Designing a minibinder against a tRNA-specific adenosine deaminase

Target, the tRNA-specific adenosine deaminase of a Porticoccaceae bacterium: MTNLNGNPLFMERAIELAEIARDIGEVPVGSVVVKENEIIGEGYNSCIRLSDPSAHAEMIALKNAAKFQRNYRLVDCDLYVTIEPCLMCYGAMIHARIKNLFFGADEPKAGVVKSNPILIDKINLNHKIKFSGGMMRERCACLMQKFFHARRKTKTMF

Starting binder, 83 residues: MSKKLEKKLAKLLAKDYKYYKKYKKFGLDSKNPKLRKYFKLAFKAHDKFYKAYHKYKGLEDSNYVKMRPKDPEFKFFMKLAKQ

This is the structural model for those sequences.
């Protein structure tokens, strides 16, 4: 277990991005990529809007940061995301050489860094990401819980 | 025709960049009220700029986070903002 000091200011921005996703009917996840105290890429979940199963907040933030850097290697960059990343997004972070990962709420089913770590122990052979969870956990979890609660009500009402 | 919109975009980008430079200089003491103020002002201008810019360009907003200062379009807007 690594102890890292992230900056909650960047998680606050990620939360704002998650709220944008919520407001347009997307799963409320937001993410930013930071280098040298500068947000160089950001994203919010856009899978429905873009008809793209890979359009997670982290993926969009990584793509935008890589465009900003003109390099898919994001060496010495930190990634902030409001919820624990899934295997797809973690793999993208490995390819991007992300240094530190900060996440808010746990994702017990799909999260691969804290909730289901066995998979990352086997696939992370050539790069190690340091990580810390629980940054602004209550706010991050509340967004997810309220979103899925509302979705269950919508489905039952037809 | 689009000159009015270009001037609006230039003012927003200039405001975004002004406040970005200010908060970048203060480090990241997240409890510093001046840092938090400039961070919020930068991202308020940032969001307004990219919303209007994407509409102007007919682009999806998920494909942009920020222009680089050396990009020709950034330089164009910054020059226009000074006029």
């Amino acid at each position: 277990m690594t102890n890292l000091n992230g900056n909650p200011l960047f998680m606050e921005r990620a939360i704002e991005l998650a709220e944008i996703a919520r407001d347009i009917g997307e799963v409320p996840v937001g993410s930013v990529v930071v280098k040298e105290n500068e947000i160089i890429g950001e994203g919010y979940n856009s899978c429905i809007r873009l008809s793209d199963p890979s359009a997670h907040a982290e993926m969009i933030a990584l793509k935008n940061a890589a465009k900003f850097q003109r390099n898919y290697r994001l060496v010495d960059c930190d990634l902030y995301v409001t919820i624990e990343p899934c295997l797809m997004c973690y793999g993208a972070m490995i390819h991007a050489r992300i240094k530190n990962l900060f996440f808010g709420a746990d994702e017990p089913k799909a999260g691969v860094v804290k909730s289901n770590p066995i998979l990352i122990d086997k696939i992370n052979l050539n790069h190690k990401i340091k990580f810390s969870g629980g940054m602004m956990r209550e706010r991050c979890a509340c967004l997810m819980q309220k979103f899925f609660h509302a979705r269950r009500k919508t489905k039952t009402m037809f | 025709m689009s000159k009015k919109l270009e001037k609006k975009l230039a003012k927003l980008l200039a405001k975004d960049y002004k406040y970005y430079k200010k908060y970048k200089k203060f480090g990241l003491d997240s409890k510093n009220p001046k840092l938090r103020k400039y961070f919020k002002l930068a991202f308020k201008a940032h969001d307004k700029f990219y919303k209007a810019y994407h509409k102007y360009k007919g682009l999806e907003d998920s494909n942009y986070v920020k222009m680089r200062p050396k990009d020709p379009e950034f330089k164009f807007f910054m020059k226009l903002a000074k006029q």

The site on the target included a hydrophobic patch at P8, L9 and F10, followed by the charged helix residues E12, R13 and E16. It continued across strand residues E38, I39, E42 and Y44 to helical segments bearing R49, L50, I60, N64, K67 and F68. The binder met this surface with two helices, the loop between them and a long loop after the second.

Each design below carried one or two swaps in the incumbent, the best binder up to that point. All structures, and all gains, losses and ties, were computational estimates rather than measurements.

1. N63S in the binder was expected to leave affinity for the target about the same. Asparagine and serine at this loop position both only grazed target N64, so little was given up or added. The starting binder remained the incumbent.

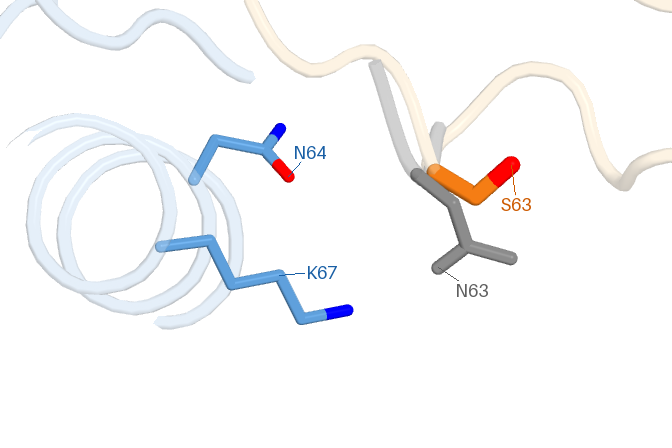
N63S beside target N64 and K67, with the old side chain in gray, the new one in orange and target residues in blue. Throughout, dashed lines are the polar contacts of just the one model drawn; the text follows the consensus of the predictions, so the two can differ.

2. For S30P/Y64F, the predicted binding verdict was neutral. Proline extended the contact of binder position 30 from target P8 to L9 as well. Binder F64 lay against target E42 and made a backbone hydrogen bond to target N64, which the tyrosine had only brushed. The added contacts brought no clear advantage, and neither swap was kept.

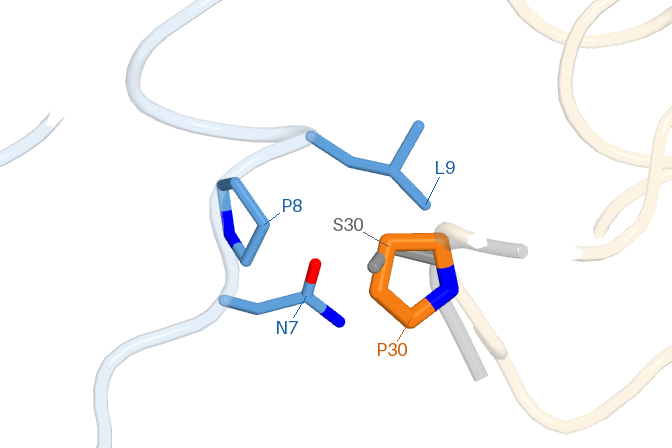
S30P with target N7, P8 and L9.

3. After L28M/S62V, the binder showed a computed gain in affinity over the incumbent. Methionine preserved the leucine's backbone hydrogen bond to target N7 and its packing against target F10 and N37. Valine replaced a serine that scarcely reached target R49, and rested on target Y44; binder R36 also gained contact with target L9. Covering the tyrosine ring with a nonpolar side chain plausibly helped, but neither swap was tested alone. Both were carried forward.

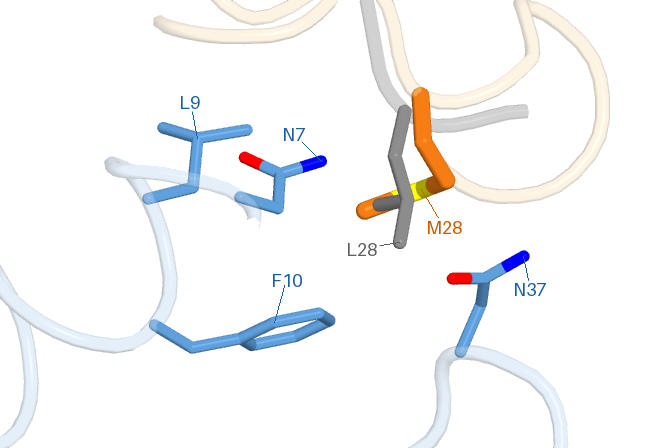
L28M with target N7, L9, F10 and N37.

4. Per the model, M28S/V62A probably lowered affinity for the target. Serine gave up the methionine's hydrogen bond and packing, leaving a faint touch on target N7, while alanine met target I60 instead of Y44. Shrinking both side chains probably buried less nonpolar surface, a cost that new contacts elsewhere did not repay. The incumbent stood.

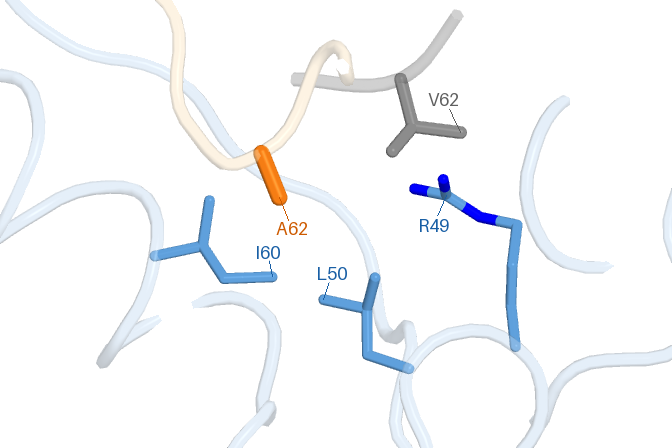
V62A with target R49, L50 and I60, the old binder superimposed on the new pose.

5. F39E/V65L in the binder was expected to lower affinity sharply. Binder F39, on the second helix, had nestled against target L9, F10 and R13, and binder V65, in the long loop, against target N64 and K67. The variant could not be placed reliably on the target, so its contacts were unknown. A carboxylate facing the hydrophobic patch was a likely problem, though the leucine may have contributed.

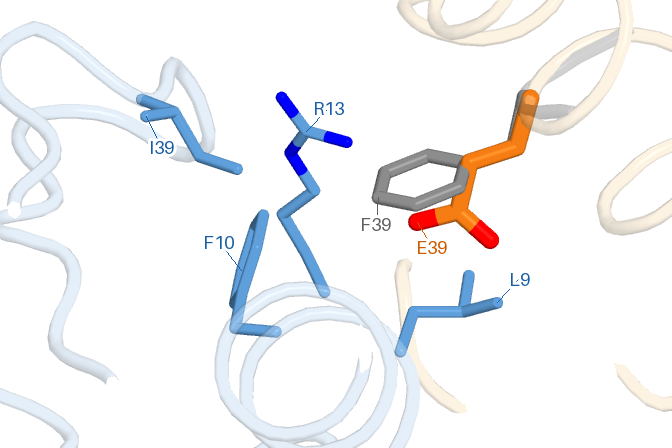
F39E with target L9, F10, R13 and I39, the variant superimposed on the earlier design's pose.

6. For M28Q/E60P, the predicted verdict was unfavorable. Glutamine formed a hydrogen bond to target N37 but lost the methionine's packing on target F10 and backbone bond to target N7. Since the two side chains are similar in length, nonpolar character seemed to matter. The proline, however, also removed a marginal contact with target L50 and may have constrained the long loop.

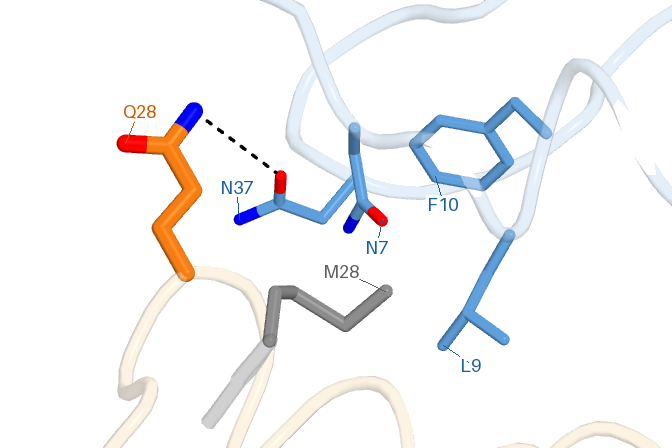
M28Q with target N7, L9, F10 and N37.

7. After F39Y, the binder showed a modelled loss in affinity relative to the incumbent. Tyrosine still lay against target L9 and added a hydrogen bond to its backbone, but no longer packed against target F10 or R13. Accommodating the hydroxyl apparently cost more in ring contact than the new bond returned.

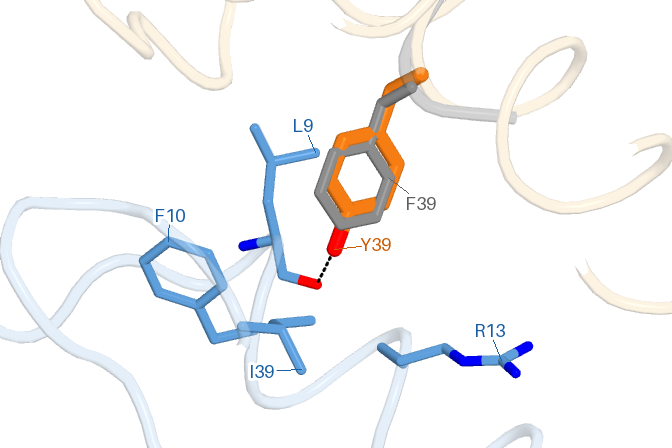
F39Y with target L9, F10, R13 and I39.

8. Per the model, S30P/Y50R probably boosted affinity. Proline touched target P8 and L9, as the incumbent's serine did, and may have stiffened the loop. Arginine replaced a second-helix tyrosine that had no lasting contact, and came near target R13, a like-charge pairing that did not explain the gain. Elsewhere, binder E60 gained a salt bridge to target R49 and packing on target L50, and binder V65 reached target F68. The pair entered the incumbent, their separate contributions unresolved.

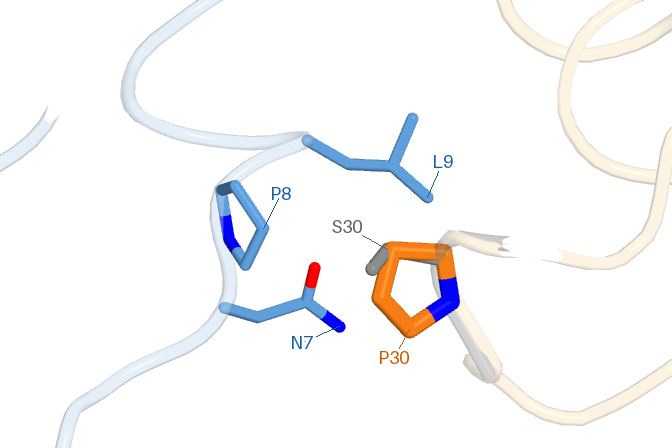
S30P beside target N7, P8 and L9.

9. V65A in the binder was expected to lower affinity. Valine had leaned on target K67 and F68, whereas alanine held no stable contact. Binder V62 also came away from target Y44 and I60, suggesting that the larger side chain helped seat the surrounding loop. A salt bridge gained between binder K24 and target E38 did not make up the difference.

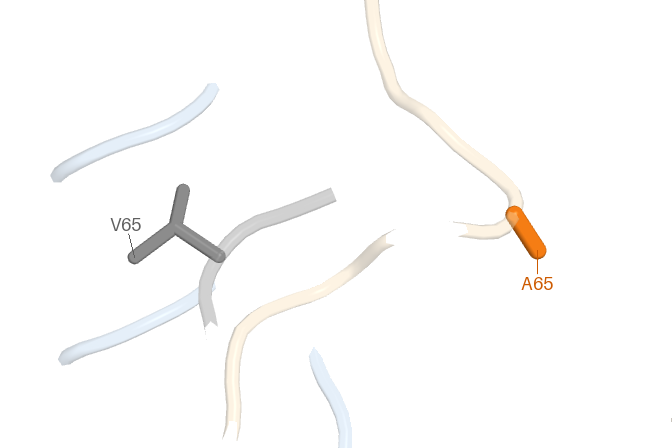
V65A, the old binder superimposed on the new pose, with no target residue near enough to draw.

10. For E60K, the predicted verdict was strongly unfavorable. Glutamate had paired with target R49 and lain against target L50; with lysine, no dependable bound arrangement emerged. The simplest reading was that reversing the charge turned attraction to the target arginine into repulsion.

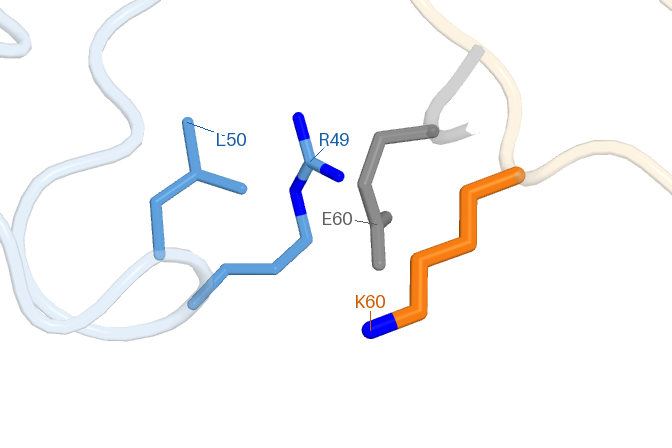
E60K with target R49 and L50.

11. After M28L/P30S, the binder showed a large computed loss in affinity. Both positions had returned to their starting residues, yet they kept the same target partners, so local contacts did not explain the drop. Among several shifts farther away, binder R36 left target L9 and binder H46 lost its hydrogen bond to target E42. Methionine, proline or both may have helped position the wider interface, and both stayed in the incumbent.

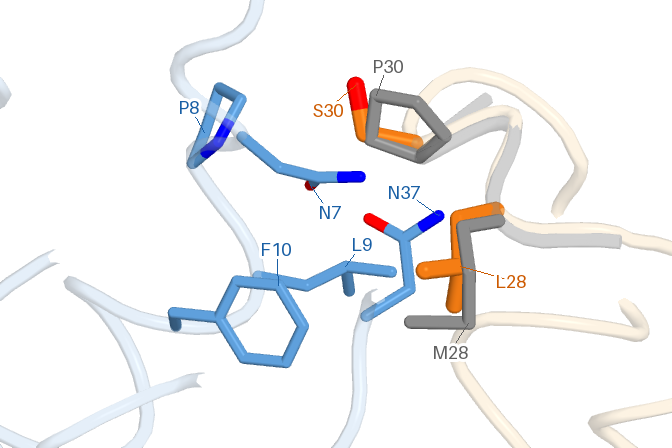
M28L/P30S with target N7, P8, L9, F10 and N37.

12. Per the model, F39L/F43G probably lowered affinity by a wide margin. The two binder rings, a helical turn apart, had covered target L9 and F10 (position 39) and target R13 and I39 (position 43). No trustworthy complex was obtained without them. Lost packing was a likely cause, and glycine may also have weakened the helix, so the leucine could not be judged separately.

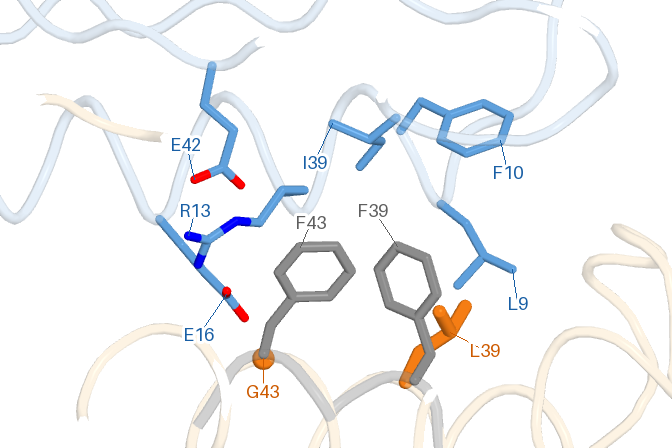
F39L/F43G with target L9, F10, R13, E16, I39 and E42, the variant superimposed on the earlier design's pose.

13. D47L/D61E in the binder was expected to leave affinity essentially intact. Leucine on the second helix surrendered a salt bridge to target R13, but removed a negative charge near target E16 and E42 and touched target I20. Binder E61 kept the aspartate's hydrogen bond to target Y44 without its salt bridge to target R49. Gains and losses appeared to cancel, and the incumbent was retained.

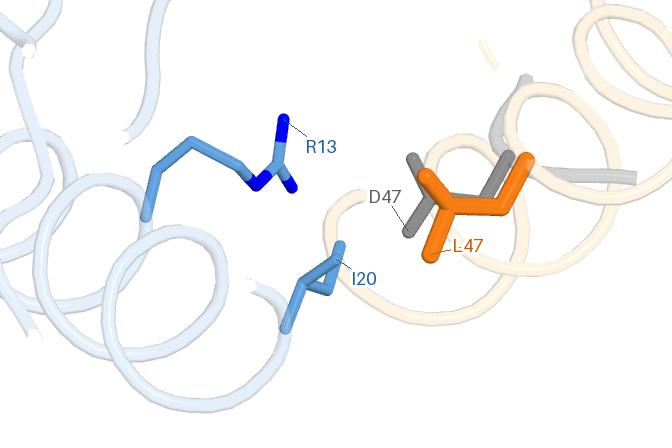
D47L with target R13 and I20.

14. For F39Y/V62I, the predicted verdict was unfavorable. Tyrosine again bonded to the backbone of target L9 and lost target F10. Isoleucine retained the backbone hydrogen bond to target N64 but lay against target L50 in place of Y44 and I60, and binder E60 lost its salt bridge. Because F39Y alone had fared worse in design 7, the isoleucine was not necessarily at fault.

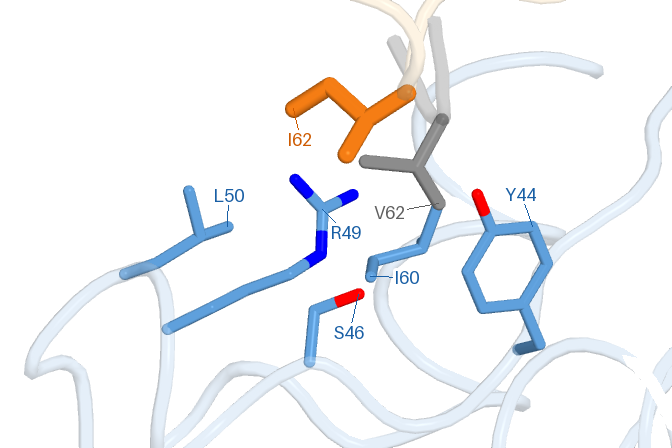
V62I with target Y44, S46, R49, L50 and I60.

15. After N63H/K66V, the binder showed a steep modelled loss in affinity. Histidine, like asparagine, only skimmed target N64. Valine kept the lysine's contact with target F68 but could not replace its salt bridge to target E38, and in the same loop binder E60 parted from target R49 and L50. The missing charge pairs offered a reasonable explanation, although an effect of histidine on loop shape could not be excluded.

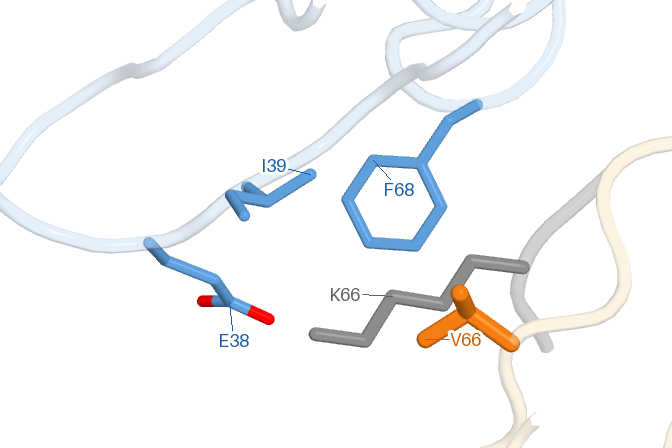
K66V with target E38, I39 and F68.

16. Per the model, M28T probably lowered affinity greatly. Threonine made only glancing contact with target N7 and N37, losing the backbone hydrogen bond and the packing against target F10. This single swap supported what designs 4 and 6 had suggested: a short or polar side chain seemed unable to hold this loop against the edge of the hydrophobic patch.

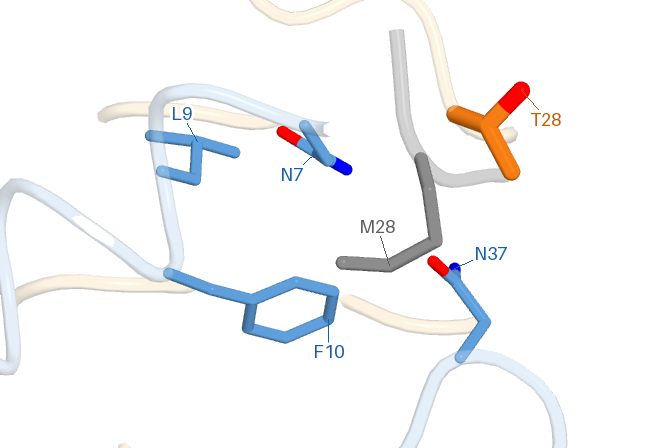
M28T with target N7, L9, F10 and N37.

17. H54S in the binder was expected to raise affinity. Neither residue at this second-helix position made a persistent contact with the target, so direct contacts did not account for the gain. One turn away, however, binder R50 acquired a salt bridge to target E42, perhaps because the smaller serine left it room to reorient. H54S joined the incumbent.

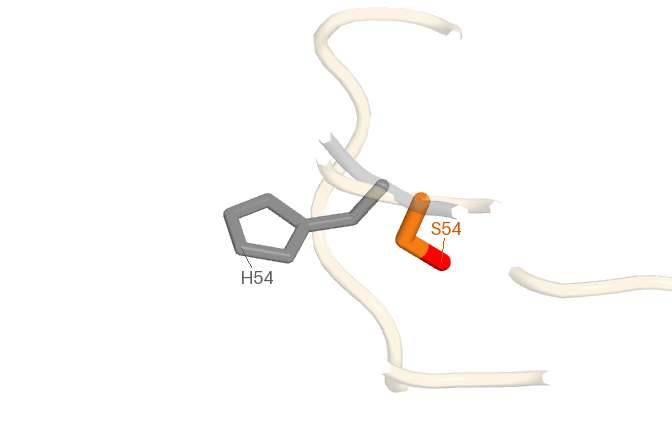
H54S, with no target residue near enough to draw.

18. For N63G, the predicted verdict was strongly unfavorable. Asparagine had hardly touched target N64, and glycine merely brushed target E42, Y44 and N64. Other contacts shifted, though: binder D61 exchanged its hydrogen bond to target Y44 for backbone bonds to target Y44 and R49, and binder R50 lost its salt bridge. Since serine had been tolerated in design 1, albeit in an earlier binder, glycine's flexibility was a likelier cause than loss of the amide.

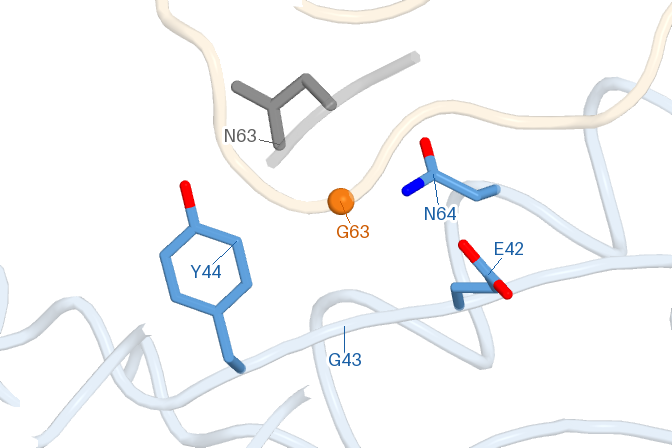
N63G with target E42, G43, Y44 and N64, the old binder superimposed on the new pose.

The best binder overall was design 17, which carried L28M/S30P/Y50R/H54S/S62V. It was predicted to bind far better than the starting sequence, and its interface was modelled with confidence.

Final binder: MSKKLEKKLAKLLAKDYKYYKKYKKFGMDPKNPKLRKYFKLAFKAHDKFRKAYSKYKGLEDVNYVKMRPKDPEFKFFMKLAKQ

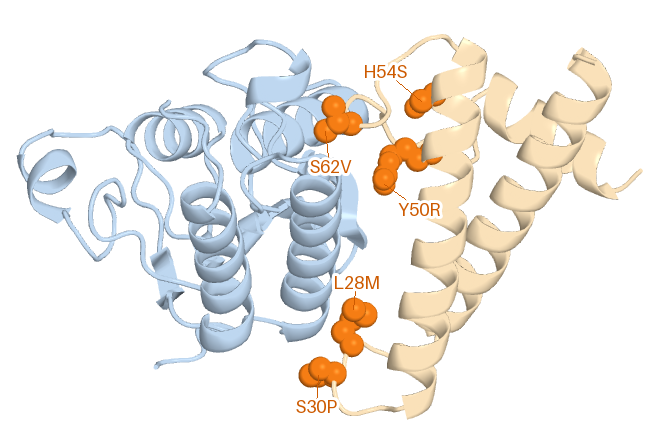
The whole final complex, with the target in pale blue, the binder in pale orange and side chains that differ from the start as orange spheres.

The predictions favored, first, nonpolar cover for the target surface around P8, L9, F10 and I39, supplied by binder M28, P30, L35, F39 and F43. Position 39 did best as phenylalanine, with even tyrosine falling short. Position 28 called for a long nonpolar side chain, with methionine, accompanied by P30, the preferred choice. In the long loop, binder V62 against target Y44 and I60, and binder V65 against target K67 and F68, provided another hydrophobic foothold.

Around these contacts, the predictions favored complementary charges: an acid at binder position 60 for target R49 and, on less direct evidence, bases at binder positions 66 and 50 for target E38 and E42. Not every salt bridge was needed, since those of binder D47 and D61 were traded for other contacts at no clear cost. Residues with little or no contact also counted, with serine preferred to histidine at binder position 54. The binder changes to avoid, by the same predictions, were short or polar residues at 28, added polarity at 39, removal of both rings at 39 and 43, a positive charge at 60, glycine at 63 and alanine at 65.